Scientist: The target is a GNAT superfamily N-acetyltransferase from Thermonema: MEANSSVETIQLALSDEAVLRCKHILCDLYPHIPQEDEAFLFTIRKLQVEGYNLAYIEKNGTAASLVGFRVGENLAWGKYIFIDELATAPKYRHQGLASAIIDWLTDYAKTKKCSKIFLDFVMMDQKAKAWAEQKGFKPYSTRYAITL

The starting minibinder is: SRRRELLERYYELALERFRQHDDQPLFVYRVRDDDDDDLEYLVVFIFKRVNGKIKLVSARVYRRRR

This is the structural model for those sequences.
Amino acid sequence: MEANSSVETIQLALSDEAVLRCKHILCDLYPHIPQEDEAFLFTIRKLQVEGYNLAYIEKNGTAASLVGFRVGENLAWGKYIFIDELATAPKYRHQGLASAIIDWLTDYAKTKKCSKIFLDFVMMDQKAKAWAEQKGFKPYSTRYAITL
Amino acid sequence: SRRRELLERYYELALERFRQHDDQPLFVYRVRDDDDDDLEYLVVFIFKRVNGKIKLVSARVYRRRR
Repeated sequence: MEANSSVETIQLALSDEAVLRCKHILCDLYPHIPQEDEAFLFTIRKLQVEGYNLAYIEKNGTAASLVGFRVGENLAWGKYIFIDELATAPKYRHQGLASAIIDWLTDYAKTKKCSKIFLDFVMMDQKAKAWAEQKGFKPYSTRYAITL
Repeated sequence: SRRRELLERYYELALERFRQHDDQPLFVYRVRDDDDDDLEYLVVFIFKRVNGKIKLVSARVYRRRR
């Protein structure tokens, strides 16, 4: 097998069908969100009112890997992207798909004139930290939360 | 119908925003029902440009009781 030199096709999940292709990954990642198609669509569309973006790599008629992210702006950072989730379906792991998504997102961020991309793993293990550092992410801040 | 009314109400706003920012193909508006505070709608438009012309790819209304 030759080294894979083909470019992965990443696309925004705009249509209902595209959003639904992402459902299996998102519902696996977040068991509390609705699995029924119409309720799931409503959930994603409601996030999109507030600036949520979903992009994915399609393989075999479904999403193989995806990123959910927001383009934001504040006084401290100017324009930035915050990654809400970056996930690859188990069948497609270890094929460079998450790296391809990050490369795409970097170019996307440049077209939006963003200065930074933030990645925040809620339950980051050692492998996730090593991977993020390999991609050029560095520790930036600490997040504190109050549970209400 | 309520769906047709909502689509007619927001179509021109979405189209005008797409003309100004055609790198943003998706527009979603959250609307509360005029008569029922527990009903909300999401009005969704998708546009793209084909051969210099703007095409409406999708126009959908989602409804949910809060």

Colleague: All structures and binding outcomes here are computed predictions, and none has been measured.

Scientist: Is the E40Y variant predicted to be the better binder?

Colleague: No, it is predicted to be worse. Glu40, on the binder's second strand, lies against target Phe42 and forms a salt bridge with target Lys46. With tyrosine, the binder cannot be placed reliably. Losing the charge pair is a plausible cause, as is the added bulk.

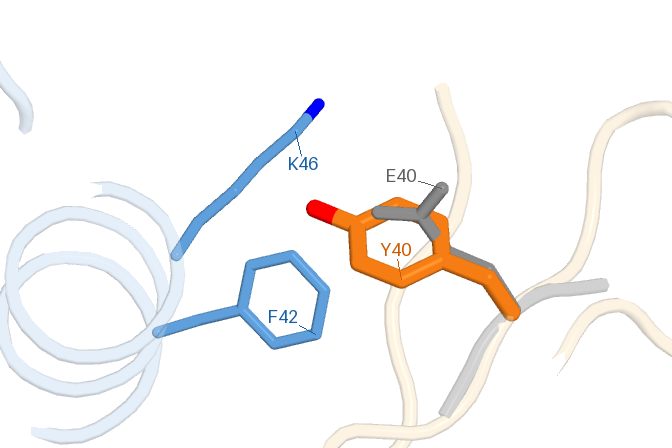
E40Y laid onto the earlier pose near target Phe42 and Lys46, with the old side chain gray, the new one orange and target residues blue. Here and below, any dashes link polar atoms that lie close in one sampled model; some don't hold up in repeat predictions, and the text doesn't count them.

Scientist: If V28E were the only difference from the starting design, would binding stay the same?

Colleague: No, it is expected to decrease. Val28, on the binder's first strand, rests against target Val49, and the glutamate variant has no dependable pose. Burying a charge against a hydrophobic side chain is probably costly.

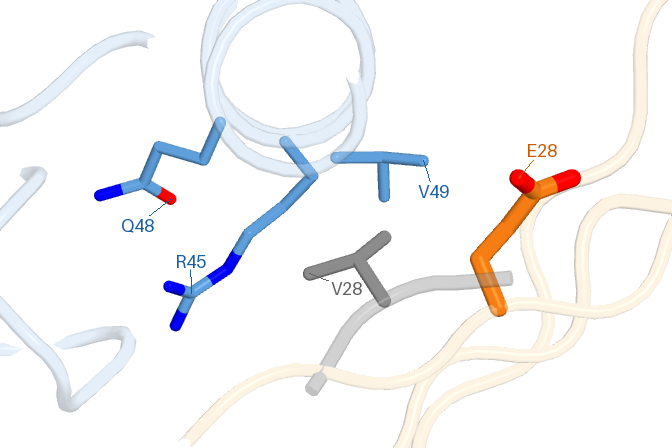
V28E with target Arg45, Gln48 and Val49.

Scientist: Does the R30V variant lose or gain affinity?

Colleague: It is predicted to lose affinity. Arg30, on the same binder strand, touches target Val49 but sits near the like charge of target Lys46. Valine removes that charge, yet the binding arrangement becomes uncertain. Its branched shape may fit poorly here.

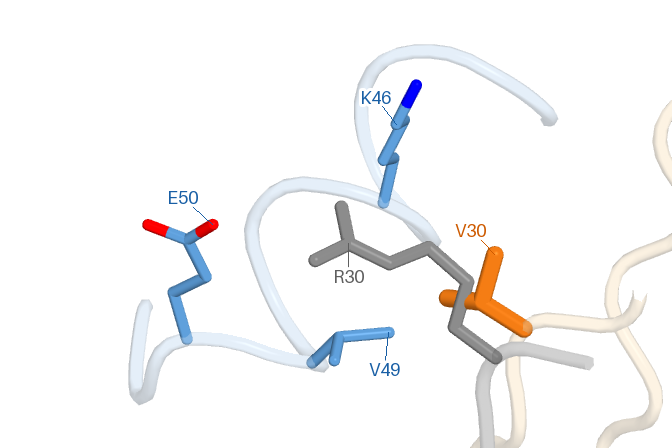
R30V with target Lys46, Val49 and Glu50.

Scientist: In what direction, if any, would L42E move binding?

Colleague: Downward, by prediction. Leu42, on the binder's second strand, nestles against target Phe42, Arg45 and Lys46. Glutamate might seem to suit those positive neighbours, but no reliable complex emerges. This spot probably needs nonpolar contact with the ring and the long side-chain stems.

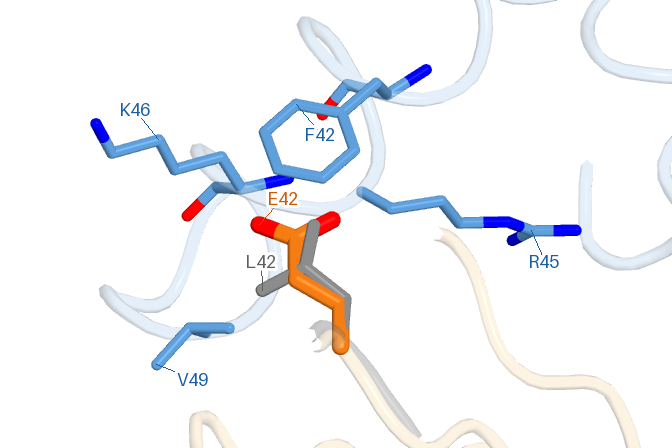
L42E laid onto the earlier pose, with target Phe42, Arg45, Lys46 and Val49.

Scientist: Is F27H predicted to bind better?

Colleague: No, it is predicted to be comparable. Position 27 is on the binder's first strand, but neither ring makes lasting contact with the target. The starting design remains the current lead.

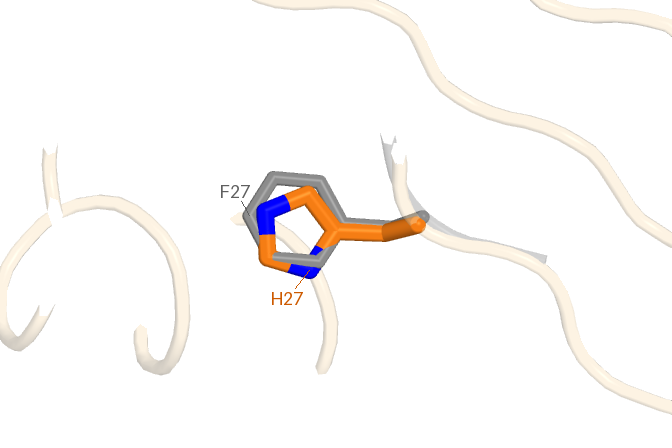
F27H, with no target residue close enough to draw.

Scientist: With R30K alone, would binding stay the same?

Colleague: Yes, roughly, as modelled. Lysine keeps the contact with target Val49, and the close approach to target Lys46 disappears. Binder Asp23 adds a backbone hydrogen bond to target Lys112, and binder Val28 reaches target Gln48. These bring no clear benefit, so the substitution is not kept.

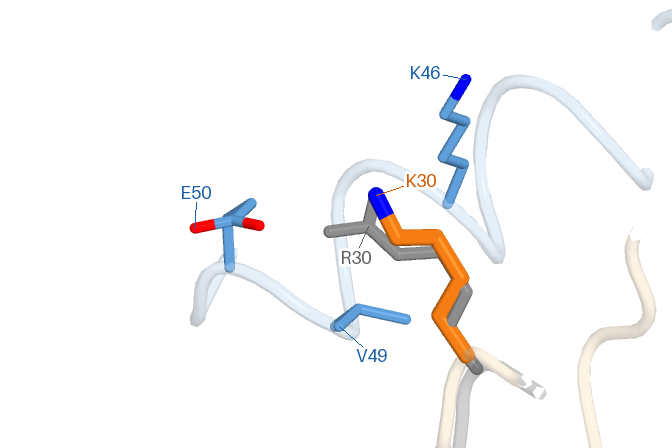
R30K with target Lys46, Val49 and Glu50.

Scientist: Does V28I lose or gain affinity?

Colleague: It loses predicted affinity. Isoleucine is hydrophobic like the valine facing target Val49, and only one carbon larger, yet its pose is unresolved. I infer that size matters here as well as polarity.

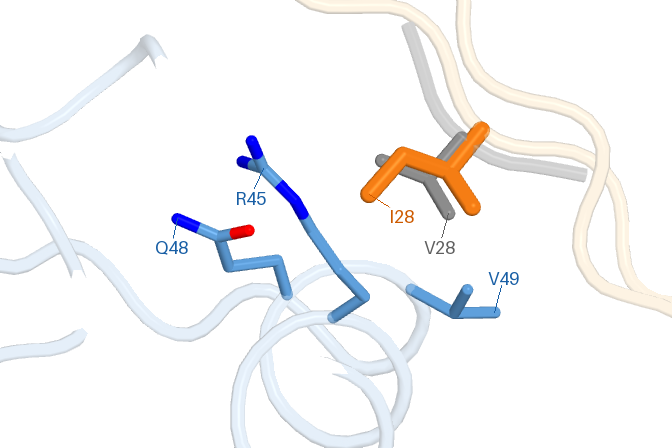
V28I with target Arg45, Gln48 and Val49.

Scientist: Which way would V44T, R60Q and R64L together move binding?

Colleague: Downward, the prediction says. Val44, on the binder's second strand, meets target Arg45. On its third strand, Arg60 forms a salt bridge with target Asp16, and Arg64 leans on target Phe42. The variant has no trustworthy placement. Losing the salt bridge could contribute, but no single substitution can be blamed.

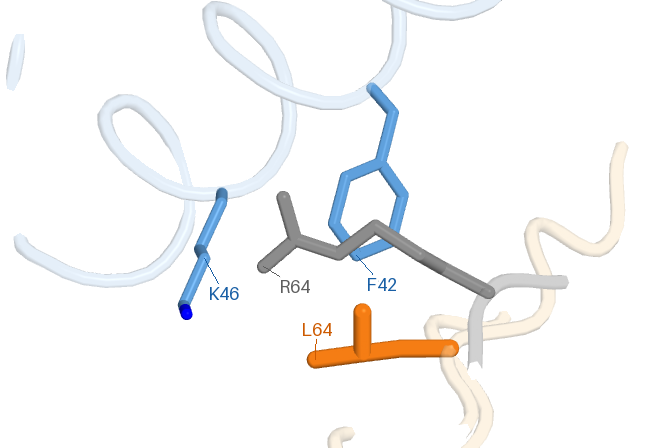
R64L with target Phe42 and Lys46.

Scientist: Is R63M predicted to be a better binder?

Colleague: No, about equal. On the binder's third strand, both arginine and methionine only graze target Phe42, which probably leaves little to gain or lose.

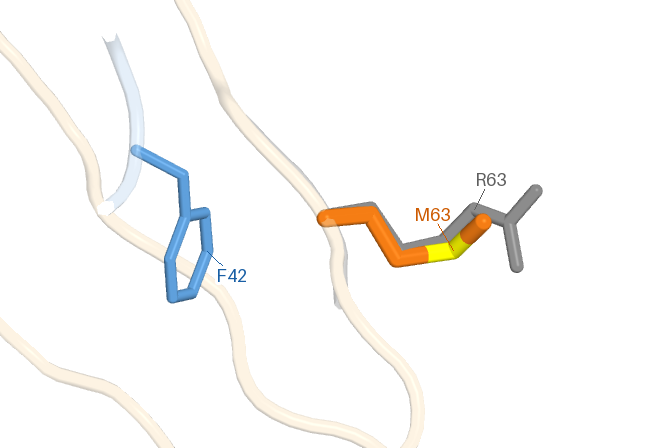
R63M with target Phe42.

Scientist: If D35E, L39I and V57A were the only differences, would binding stay the same?

Colleague: No, it is predicted to increase, and this variant becomes the current lead. The positions lie in a binder loop, the second strand and the third strand, respectively, and none contacts the target steadily before or after. Binder Arg64 gains a hydrogen bond to the backbone of target Glu38. The effect may be indirect, and it cannot be assigned to any one substitution.

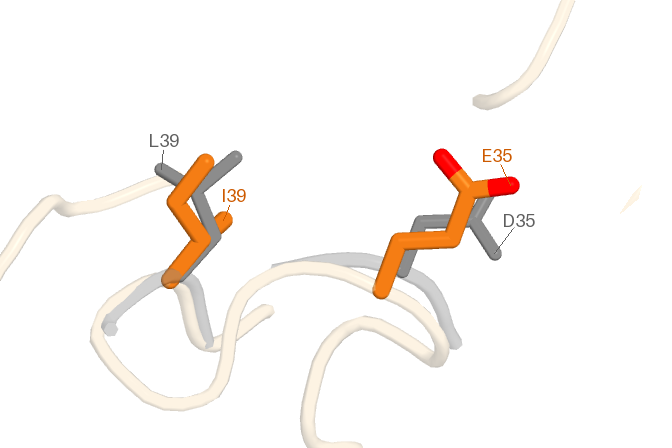
D35E and L39I, with no target residue close enough to draw.

Scientist: On this new background, does V28I lose or gain affinity?

Colleague: It is again predicted to lose affinity. Valine's contact with target Val49 gives way to an uncertain pose, which strengthens the inference of a tight fit.

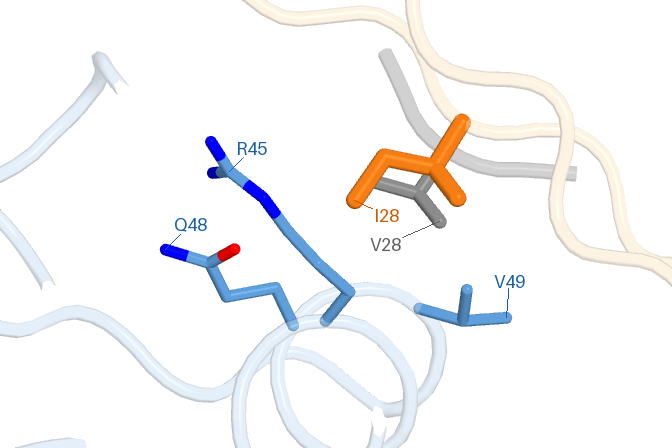
V28I on the updated binder, with target Arg45, Gln48 and Val49.

Scientist: In what direction would R30A move binding?

Colleague: Upward in the prediction, so it joins the current lead. Alanine still touches target Val49 and puts no charge beside target Lys46. Binder Glu40 now lies against that lysine too, although binder Arg64 and Arg66 come near its like charge, and Arg64 loses its bond to target Glu38.

Charge relief cannot be the whole explanation, since valine fared worse on the earlier background. A small, unbranched side chain may let the surfaces settle together, while flexible arginine and lysine can bend aside.

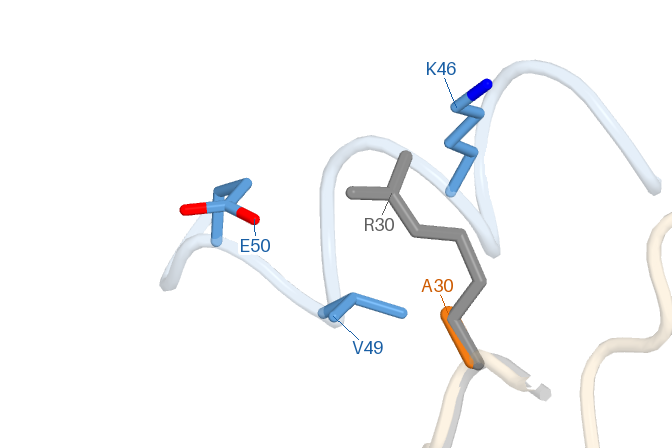
R30A with target Lys46, Val49 and Glu50.

Scientist: Is the variant with V28F, L42E and Y62K predicted to bind better?

Colleague: No, far worse. In the current lead, Val28 touches target Arg45, Gln48 and Val49, while Leu42 meets target Phe42, Arg45 and Lys46. Tyr62, on the binder's third strand, hydrogen-bonds to target Asp16 and lies against target Leu41, Phe42 and Arg45. No credible pose survives the substitutions. L42E was already unfavorable alone, but the shares of the other two are unknown.

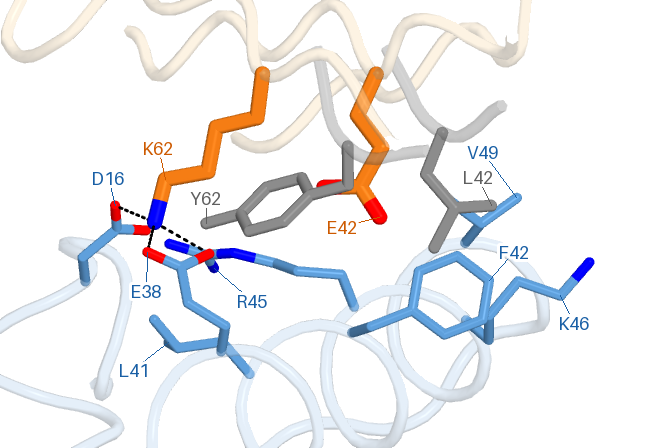
Y62K and L42E with target Asp16, Glu38, Leu41, Phe42, Arg45, Lys46 and Val49.

Scientist: With only P25D added to the current lead, would binding stay the same?

Colleague: Yes, it is expected to stay about level. Aspartate in this binder loop touches target Leu14 as proline does, so the contact seems not to need the ring. Binder Arg66 no longer sits close to target Lys46, without evident benefit. Proline stays.

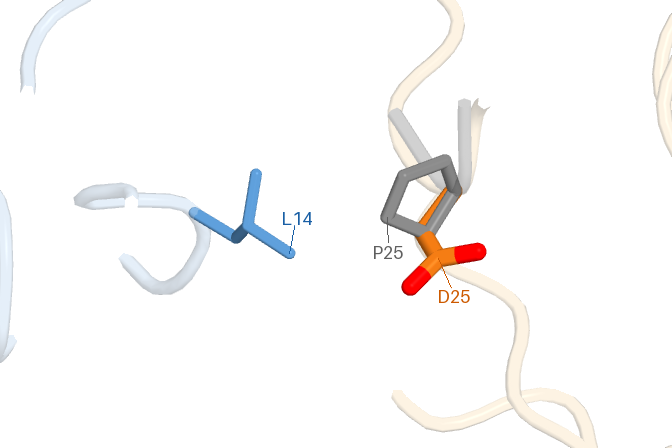
P25D with target Leu14.

Scientist: Does V44M lose or gain affinity?

Colleague: It makes a large predicted gain and becomes the current lead. Valine sits against target Arg45, whereas methionine only brushes target Arg45 and Asp16. Binder Tyr62 now rests against Asp16, and binder Arg66 is no longer near target Lys46. The longer, flexible side chain may help its neighbours settle, but these contacts don't explain the size of the gain.

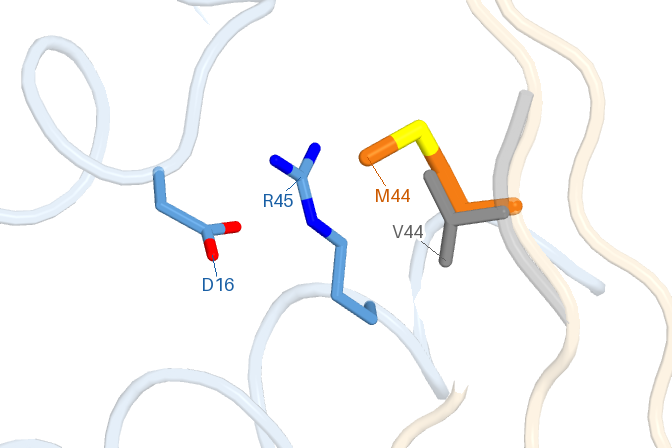
V44M with target Asp16 and Arg45.

Scientist: Which way, if any, would E12Q move binding?

Colleague: It is predicted to stay put. Neither residue at this position in the binder's helix holds a contact with the target, so the charge probably matters little. Glutamate stays.

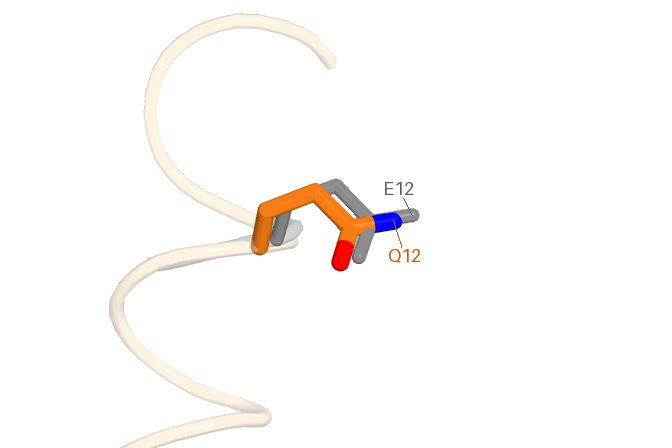
E12Q, with no target residue close enough to draw.

Scientist: Is R60K predicted to be the better binder?

Colleague: No, comparable, and it is not kept. Lysine preserves the salt bridge to target Asp16 and also lies against it. Either positive side chain appears to serve.

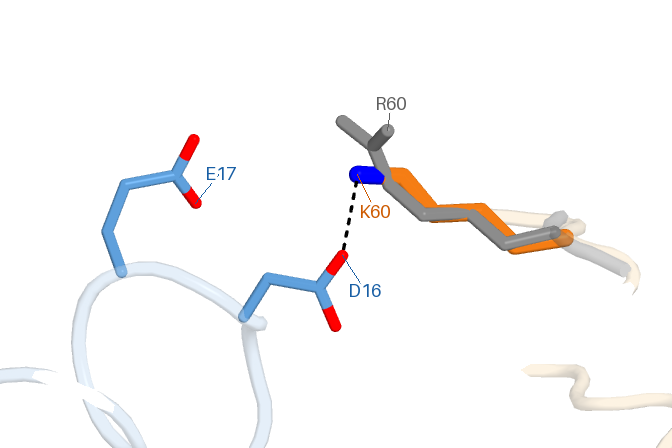
R60K with target Asp16 and Glu17.

Scientist: Which design is best overall?

Colleague: The one carrying R30A, D35E, L39I, V44M and V57A. It is predicted to bind far better than the start, with a confidently modelled interface. Its sequence is: SRRRELLERYYELALERFRQHDDQPLFVYAVRDDEDDDIEYLVMFIFKRVNGKIKLASARVYRRRR

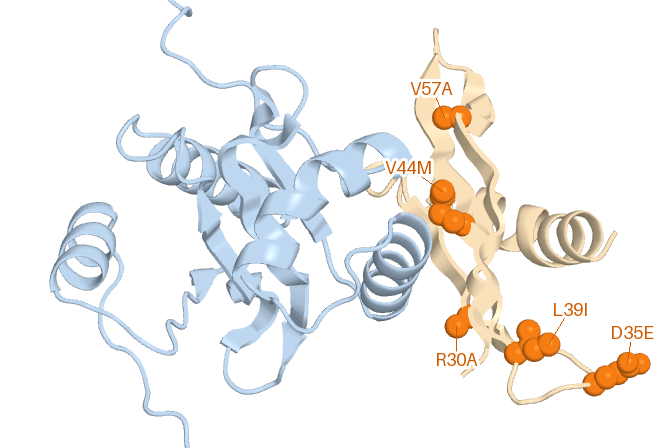
The final complex, with the target pale blue, the binder pale orange and side chains that differ from the start as orange spheres.

Scientist: What does this target want from a binder?

Colleague: The predictions favor a sheet whose nonpolar side chains fit closely against the target helix bearing Phe42, Arg45, Lys46, Gln48 and Val49. On the binder, that means valine at 28, alanine at 30 and leucine at 42, with methionine at 44 helping, perhaps indirectly.

Around these, they favor glutamate at 40 for target Lys46 and arginine or lysine at 60 for target Asp16. Binder Tyr62 hydrogen-bonds to target Asp16 and Arg45 and covers target Phe42, though it is never varied alone. The same caution applies to binder Arg64 on that phenylalanine. Binder Pro25, Leu26 and Ile46 meet target Leu14, and binder Asp23 pairs with target Lys112.

The predictions disfavor glutamate at binder positions 28 and 42, even one extra carbon at 28, valine at 30 and tyrosine at 40.